The target is a bacterial DNA polymerase III alpha subunit NTPase domain-containing protein from Sulfurimonas, possibly a single domain of it.

Target sequence: MSNKYHYKAYKEGLLQRMAIQGLREKIDPSDENYAEYEKVIKKEISTLEKIKFDGYMLLLADVVLVSREISGFVSCFGSIQNSLTAFVLDIVDVYEFDKNNFKNFTPFAKKPVVNILISSYANGGCVGYIKHKYPDLIKKVKKRTIIFNDDLIIKFIDLGIEIKVKETQE

Starting nanobody, numbered sequentially along the chain: QVQLVETGGGLVQPGGSLRLSCTASGFISKNYLPTWYRQAPGKQRELVAVINSGGTYTNYTDSVRGRFTISRDNTKNMVYLQMNSLKPEDTAVYYCNVTYSSSWGQGTQVTVSS

Modelled complex:
């Protein structure tokens, strides 16, 4: 399946069901903007489905969860940083909300790069998990970098390079 | 939106102590990773300390290890940096962040001077 997990995720509506459940777990339903958060998430997911990235969002949620268990800490950022869907799925730690200007998630201009900050001792375990669970999606593994066909790059990084990545705004 | 407010800086003599505080608000996961950075004049911002959500993992840049302690109080949504045995080379503006946020607060100035 060249579209990876997109076909299954799309047919089952899995990303939307998980994201709406994640929203309910994180945000009080009495929040005056709750309906707007749902609207933003649904629009993001429609965009992600159109570009066939919905399966990779599920992959990222799984990878971040397992990496947190292996490493003891995780911080995930990069091309998905501004996604409310990524926030409610526990992929990213913060979401920059602007009450006066709700931003839509825009398609990637370039192949997305996602950085996952972990302890250096966790590198082998995190890379090994991905190789074991998603072998058919992997084009190349180079040390801490995993290239998923032409669709996604995941980079495991340590604390010493974090500030440079944020400042260059890749 | 995520907002970060740093307090507790000041002027102190070498060997002195300060305790910095950080308040973070906005859409922030309980799994977020509080981090202290500092920036001296004319230099790039550098990582100082990090703590995980449960407080079970901490790490420090080598130049402050053993002198600085990061901690957190999740009930008050506060992050702290206890700075002991301060040296002139610790002089900088100190910032807290949640590692993902591209937003920075104004920081708090720490000046160590004899």
């Amino acid at each position: 399946m060249s579209n990876k997990y997109h076909y299954k995720a799309y047919k089952e509506g899995l990303l939307q069901r998980m994201a709406i459940q994640g929203l309910r777990e994180k945000i009080d339903p009495s929040d005056e903007n709750y309906a707007e958060y749902e609207k933003v998430i649904k629009k993001e997911i429609s965009t992600l489905e159109k570009i066939k990235f919905d399966g990779y969002m599920l992959l990222l949620a799984d990878v971040v969860l397992v990496s947190r268990e292996i490493s003891g800490f995780v911080s995930c950022f990069g091309s998905i940083q501004n996604s409310l869907t990524a926030f409610v799925l526990d992929i990213v730690d913060v979401y920059e909300f602007d009450k006066n200007n709700f931003k839509n998630f825009t398609p990637f201009a370039k192949k997305p790069v996602v950085n996952i900050l972990i302890s250096s001792y966790a590198n082998g375990g995190c890379v090994g998990y991905i190789k074991h669970k998603y072998p058919d999606l992997i084009k190349k593994v180079k040390k801490r970098t995993i290239i998923f066909n032409d669709d996604l790059i995941i980079k495991f990084i340590d604390l010493g390079i974090e500030i440079k990545v944020k400042e260059t705004q890749e | 939106q995520v907002q970060l407010v740093e307090t507790g800086g000041g002027l102190v003599q070498p060997g002195g102590s300060l305790r910095l505080s950080c308040t973070a608000s906005g859409f922030i996961s309980k799994n977020y990773l509080p981090t202290w950075y500092r920036q001296a004049p004319g230099k790039q911002r550098e990582l100082v300390a990090v703590i995980n959500s449960g407080g079970t993992y901490t790490n420090y840049t080598d130049s402050v290890r053993g002198r600085f302690t990061i901690s957190r109080d999740n009930t008050k949504n506060m992050v702290y940096l206890q700075m002991n045995s301060l040296k002139p080379e610790d002089t900088a503006v100190y910032y807290c962040n949640v590692t993902y946020s591209s937003s920075w607060g104004q920081g708090t100035q720490v000046t160590v001077s004899s």

All structures and binding outcomes here came from prediction, and none was measured.

## Variant 1: I28M/V50A/Y100I

The predicted grip of the I28M/V50A/Y100I variant on the target loosened greatly. In the starting nanobody, which served as the first template, I28 in CDR1 lay against the target's V94, V50 in CDR2 against its L159, and Y100 in CDR3 against its F77. Each replacement reshaped a hydrophobic contact, but the variant could not be placed reliably, and no single change could be blamed.

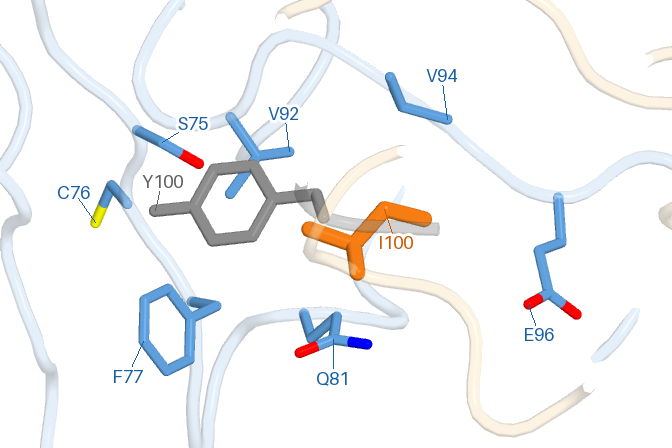
Y100I near target F77, V94 and E96, with the old side chain in gray, the new one in orange and the target's residues in blue. Here and below, any dashes link polar atoms that lie close in one sampled model; the text goes by what most predictions agree on, which may be fewer bonds.

## Variant 2: I28W

For the I28W variant, computed affinity fell far below the template's. The isoleucine had rested on V94, in the target loop that CDR1 ran alongside, and with tryptophan there was no trustworthy model of the complex. The neighboring binder residues F27 and S29 made backbone hydrogen bonds to this loop, so a large ring between them may have been hard to fit without disturbing the pairing.

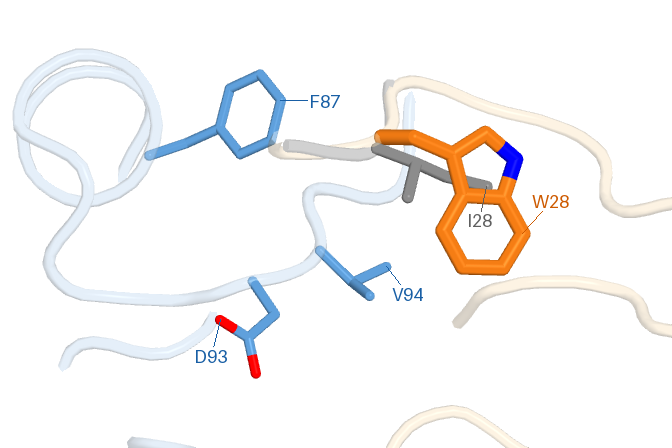
I28W with target F87, D93 and V94.

## Variant 3: N31L

N31L was likely a setback for predicted binding. The CDR1 asparagine had packed against R68 on a target helix, whereas the leucine variant's position on the target was uncertain. A side chain with no polar group may be a poor partner for this charged patch, though there were no new contacts to check that against.

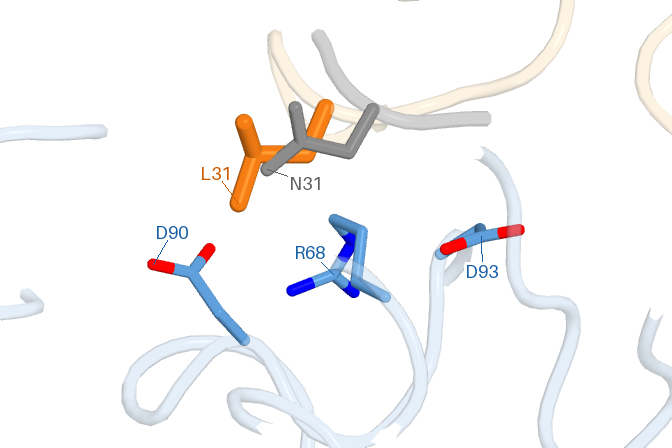
N31L beside target R68, D90 and D93.

## Variant 4: S103Y

With S103Y, the nanobody was predicted to bind about as tightly as the template. The CDR3 serine had only grazed the target's E96, and the tyrosine packed against it properly. Elsewhere, binder L33 lost its contact with target S75. The added surface brought no net benefit, and the serine stayed.

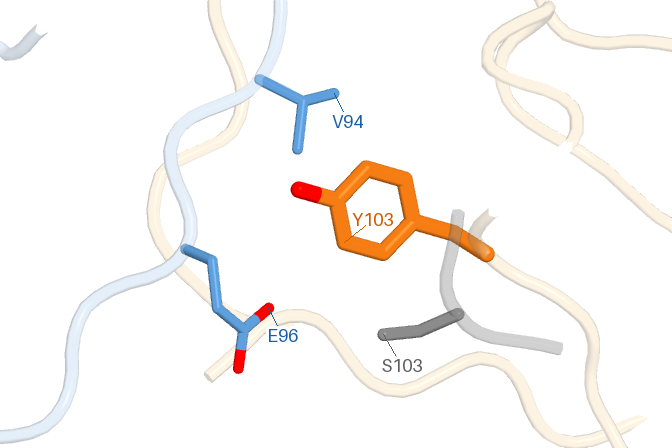
S103Y next to target V94 and E96.

## Variant 5: Y32Q/Y57W/V98A

The affinity of the Y32Q/Y57W/V98A variant was estimated to be much lower than the template's. Binder Y32 in CDR1 had contacted target D93, Y57 in CDR2 had lain on F73, and V98 in CDR3 had met V94. Two replacements took bulk away from the same target loop while the third enlarged the ring at F73. No dependable arrangement of the two proteins emerged to tell their effects apart.

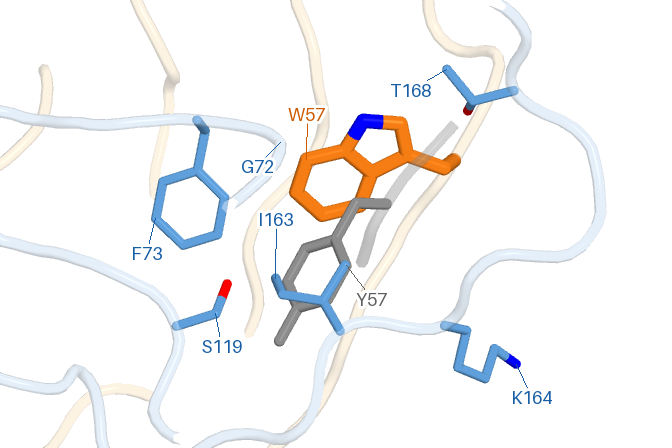
Y57W among target residues including G72, F73 and I163.

## Variant 6: T99L

The T99L variant gained affinity in the prediction and became the template. The CDR3 threonine had scarcely reached the target's S75, while the leucine packed against its I163. A longer, nonpolar side chain plausibly made better use of the hydrophobic surface there. The gain came even though binder V2 lost its backbone hydrogen bond to target E96.

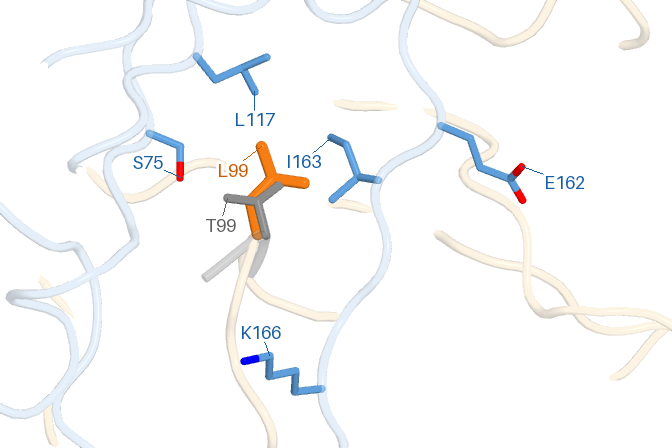
T99L near target S75, L117 and I163.

## Variant 7: F27W/Y100R/S101N

The modelled grip of the F27W/Y100R/S101N variant loosened. In CDR1, tryptophan kept the phenylalanine's contacts with the target's I27, Y37, L84, F87 and Y95, along with the backbone hydrogen bond to Y95. The visible losses lay mostly in CDR3. Y100 had been touching target S75, F77 and I163, and arginine retained only F77. S101 had hydrogen-bonded to target E96, which asparagine merely brushed.

Binder V2 also stopped packing on E96, while L99 picked up target L117. I would suspect the CDR3 replacements before the tryptophan, but none was tested alone.

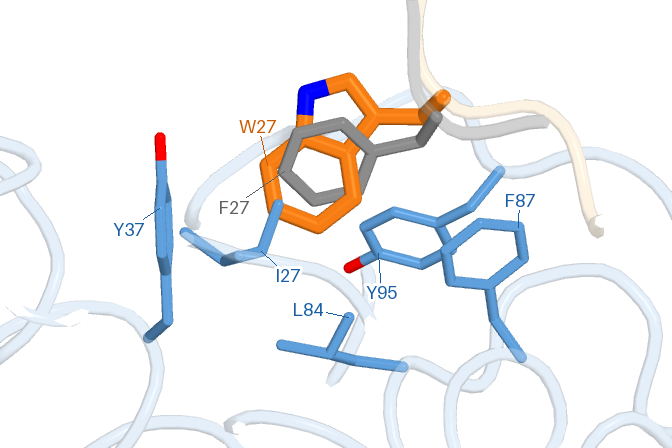
F27W surrounded by target I27, Y37, L84, F87 and Y95.

## Variant 8: Y57D

For the Y57D variant, predicted affinity rose, and the aspartate joined L99 in the template. The CDR2 tyrosine had packed on target F73 and L159, and the aspartate kept only F73. Elsewhere, binder V2 recovered its backbone hydrogen bond to target E96, L99 packed on target L117, and Y100 left target S75.

The aspartate formed no salt bridge, so its own contacts did not explain the gain. Perhaps a smaller residue let the rest of the nanobody settle better.

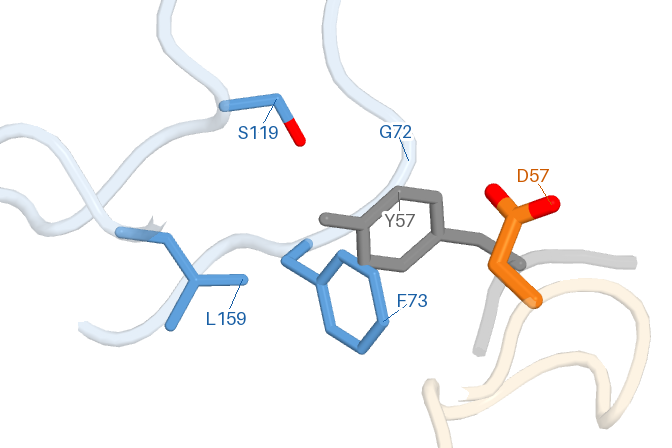
Y57D with target G72, F73, S119 and L159.

## Variant 9: I28Y

I28Y was likely a large setback for computed affinity. Where isoleucine had packed on target V94, tyrosine made only glancing contact with F87, D93 and V94. The damage also spread: binder F27 lost target L84, L33 lost S75, and V2 lost its hydrogen bond to E96.

Together with the tryptophan result, this suggested that a large aromatic residue at position 28 unseats CDR1 and its surroundings.

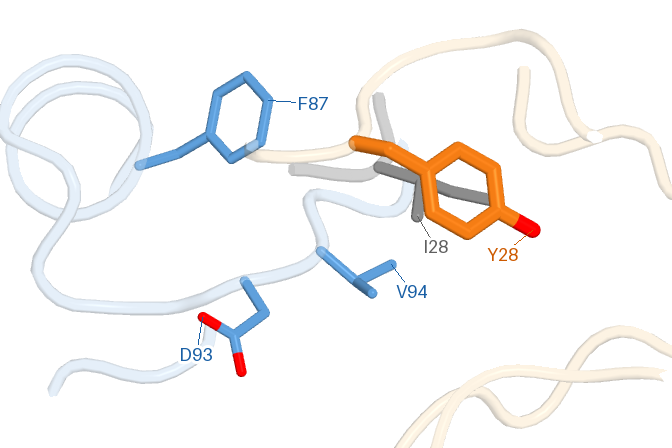
I28Y beside target F87, D93 and V94.

## Variant 10: L99R

With L99R, the nanobody was expected to bind more loosely than the template. The CDR3 leucine had packed on L117 in a target strand, whereas arginine only skimmed the target's L159, G160 and I161. It thus gave up a hydrophobic contact without finding a partner for its charge. Leucine had now outdone both a small polar residue and a long charged one, which argued for nonpolar character at this position.

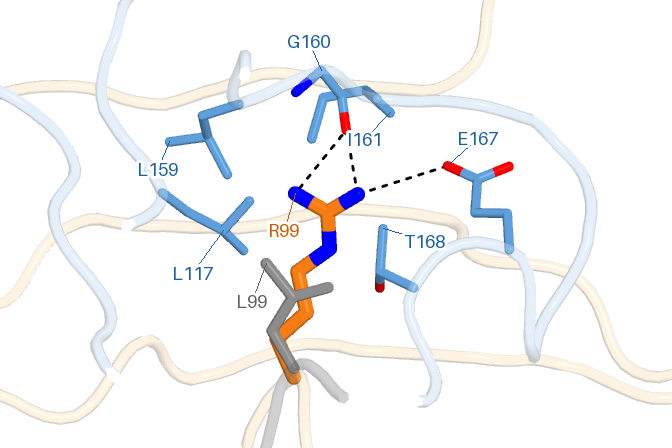
L99R near target L117, L159, G160 and I161.

## Variant 11: Y32H/I51L/T58V

The Y32H/I51L/T58V variant's affinity was estimated to be far lower than the template's. Binder Y32 had packed on target D93, while I51 and T58 in CDR2 had been only marginally in touch with F73. No convincing complex was obtained. The histidine altered the most substantial of these contacts, although the CDR2 replacements could also have changed the shape of their own loop.

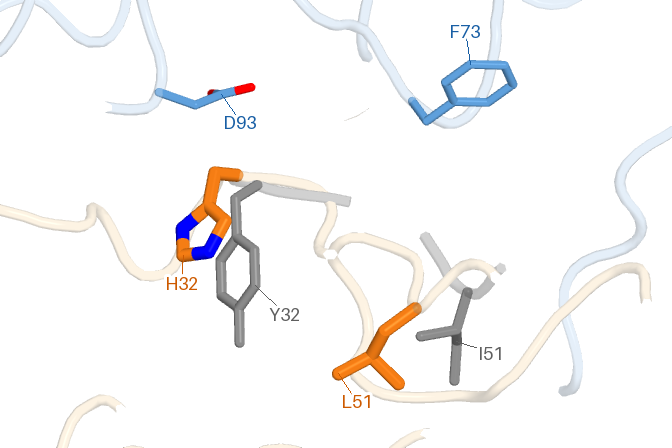
Y32H and I51L with target F73 and D93.

## Variant 12: Y100F

The Y100F variant kept roughly the template's predicted affinity. Like the tyrosine, the phenylalanine in CDR3 packed on target F77 and L117, and it also reached S75. The hydroxyl therefore seemed to contribute little, but removing it brought no clear advantage, so the template was unchanged.

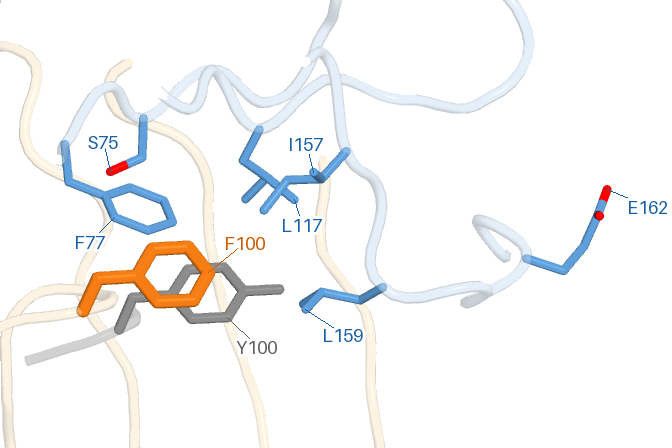
Y100F among target residues including S75, F77 and L117.

## Variant 13: Y32Q

The computed grip of the Y32Q variant loosened sharply. The CDR1 tyrosine had lain against target D93, and with glutamine the nanobody could no longer be positioned with any confidence. This replacement was damaging by itself, so it may have accounted for much of the loss in variant 5. Since the histidine-containing variant also fared badly, the tyrosine may have offered something neither substitute could, perhaps support for the conformation of CDR1.

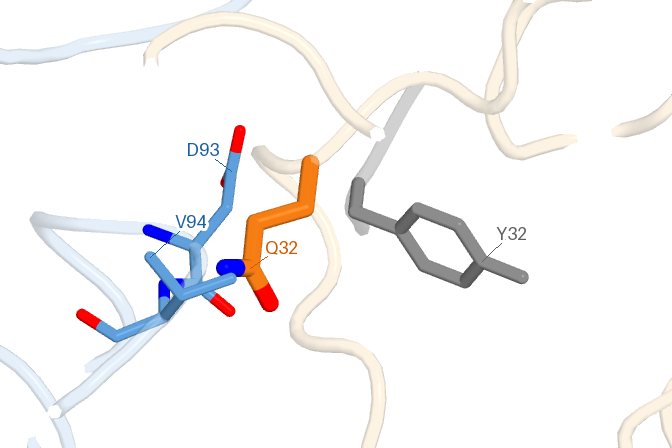
Y32Q laid onto the template's pose, with target D93 and V94.

## Variant 14: S103D

For the S103D variant, modelled affinity fell. The CDR3 serine had been in light contact with target E96, and the aspartate packed against it, bringing two negative charges together. Binder V2 lost its backbone hydrogen bond to that glutamate, while V50 gained a contact with target L159. Because the much larger, neutral tyrosine had been tolerated here, repulsion was a likelier cause than size.

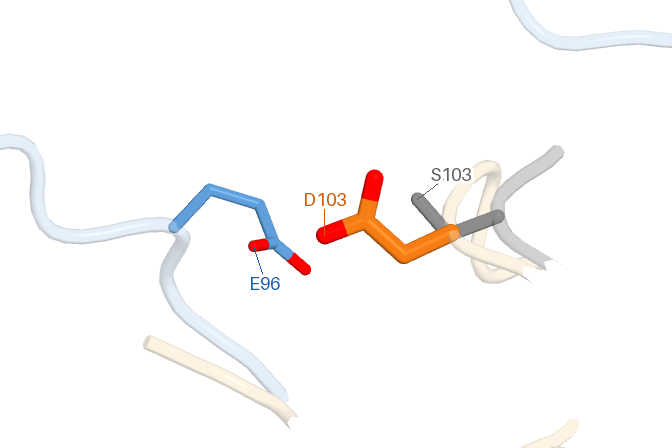
S103D next to target E96.

## Variant 15: N31Y/L33I/Y100G

N31Y/L33I/Y100G was likely an improvement in predicted binding, and all three replacements were kept. In CDR1, Y31 preserved the asparagine's contact with target R68 and extended to D90. Unlike the leucine tried earlier, tyrosine offers a flat ring and a polar hydroxyl, which may suit these charged neighbors. I33 held on to target F73 but gave up the leucine's contacts with V74 and S75. In CDR3, glycine abandoned the tyrosine's packing on target F77 and L117, and only grazed F77, Q81 and V94.

Binder I28, Y32 and L99 also lost their packing on target V94, D93 and L117, respectively. With so much contact given up, the gain was not easily explained, and it could not be assigned to any one replacement. It did show that a ring at position 100 was dispensable in this combination, and hinted that I28 and Y32 mattered for more than their direct contacts.

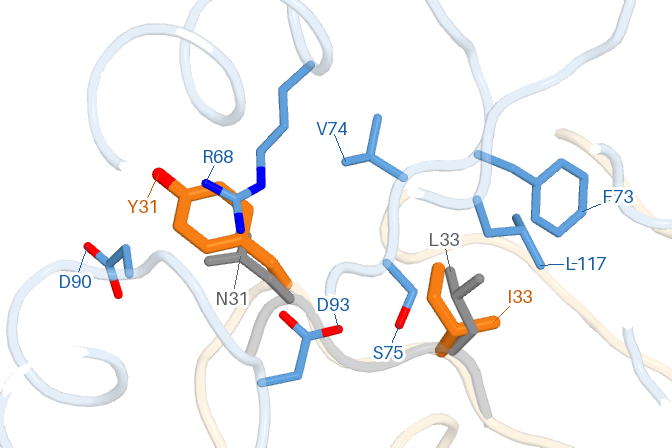
L33I and N31Y with target residues including R68, F73, S75 and D90.

## The final design

The best design overall carried N31Y/L33I/Y57D/T99L/Y100G. It was predicted to bind far better than the starting nanobody, with moderate confidence in the modelled interface.

Final sequence: QVQLVETGGGLVQPGGSLRLSCTASGFISKYYIPTWYRQAPGKQRELVAVINSGGTDTNYTDSVRGRFTISRDNTKNMVYLQMNSLKPEDTAVYYCNVLGSSSWGQGTQVTVSS

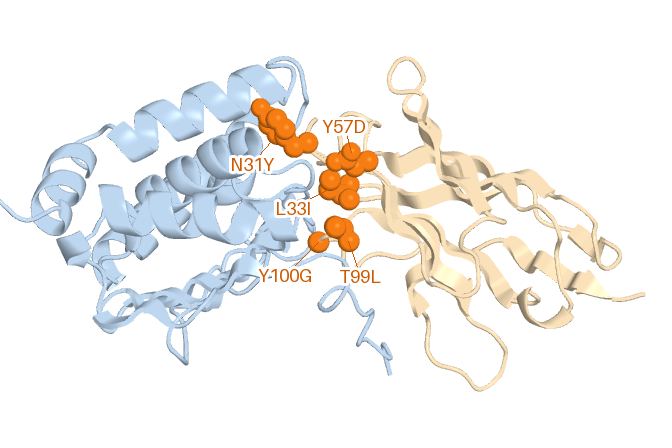
The whole final complex, with the target in pale blue, the binder in pale orange and the side chains that differ from the start as orange spheres.

## What the target wants

The predictions favor a binder that follows the target loop from D93 to F97, with backbone hydrogen bonds from binder S29, F27 and Q1 to D93, Y95 and F97, respectively. An aromatic side chain at binder position 27 fills the hydrophobic site formed by the target's I27, Y37, L84, F87, Y95 and F97. Nearby, binder V98 covers target V94, and V2, S101 and S103 hydrogen-bond to E96.

A second patch centers on target F73, which is met by binder I33, V50, N52 and D57, with N52 also bonding to the backbone of target G72. The binder's framework residues Y37, R45 and L47 add packing around target I163 and V165.

Among the residues tried, the models favor isoleucine at binder position 28, tyrosine at 32, aspartate at 57 and leucine at 99, the last finally resting on target S75. Tyrosine at 31, isoleucine at 33 and glycine at 100 are supported only as a set. The predictions argue against large rings at 28, leucine at 31, replacing the tyrosine at 32, arginine at 99, and a negative charge at 103 facing the target's E96.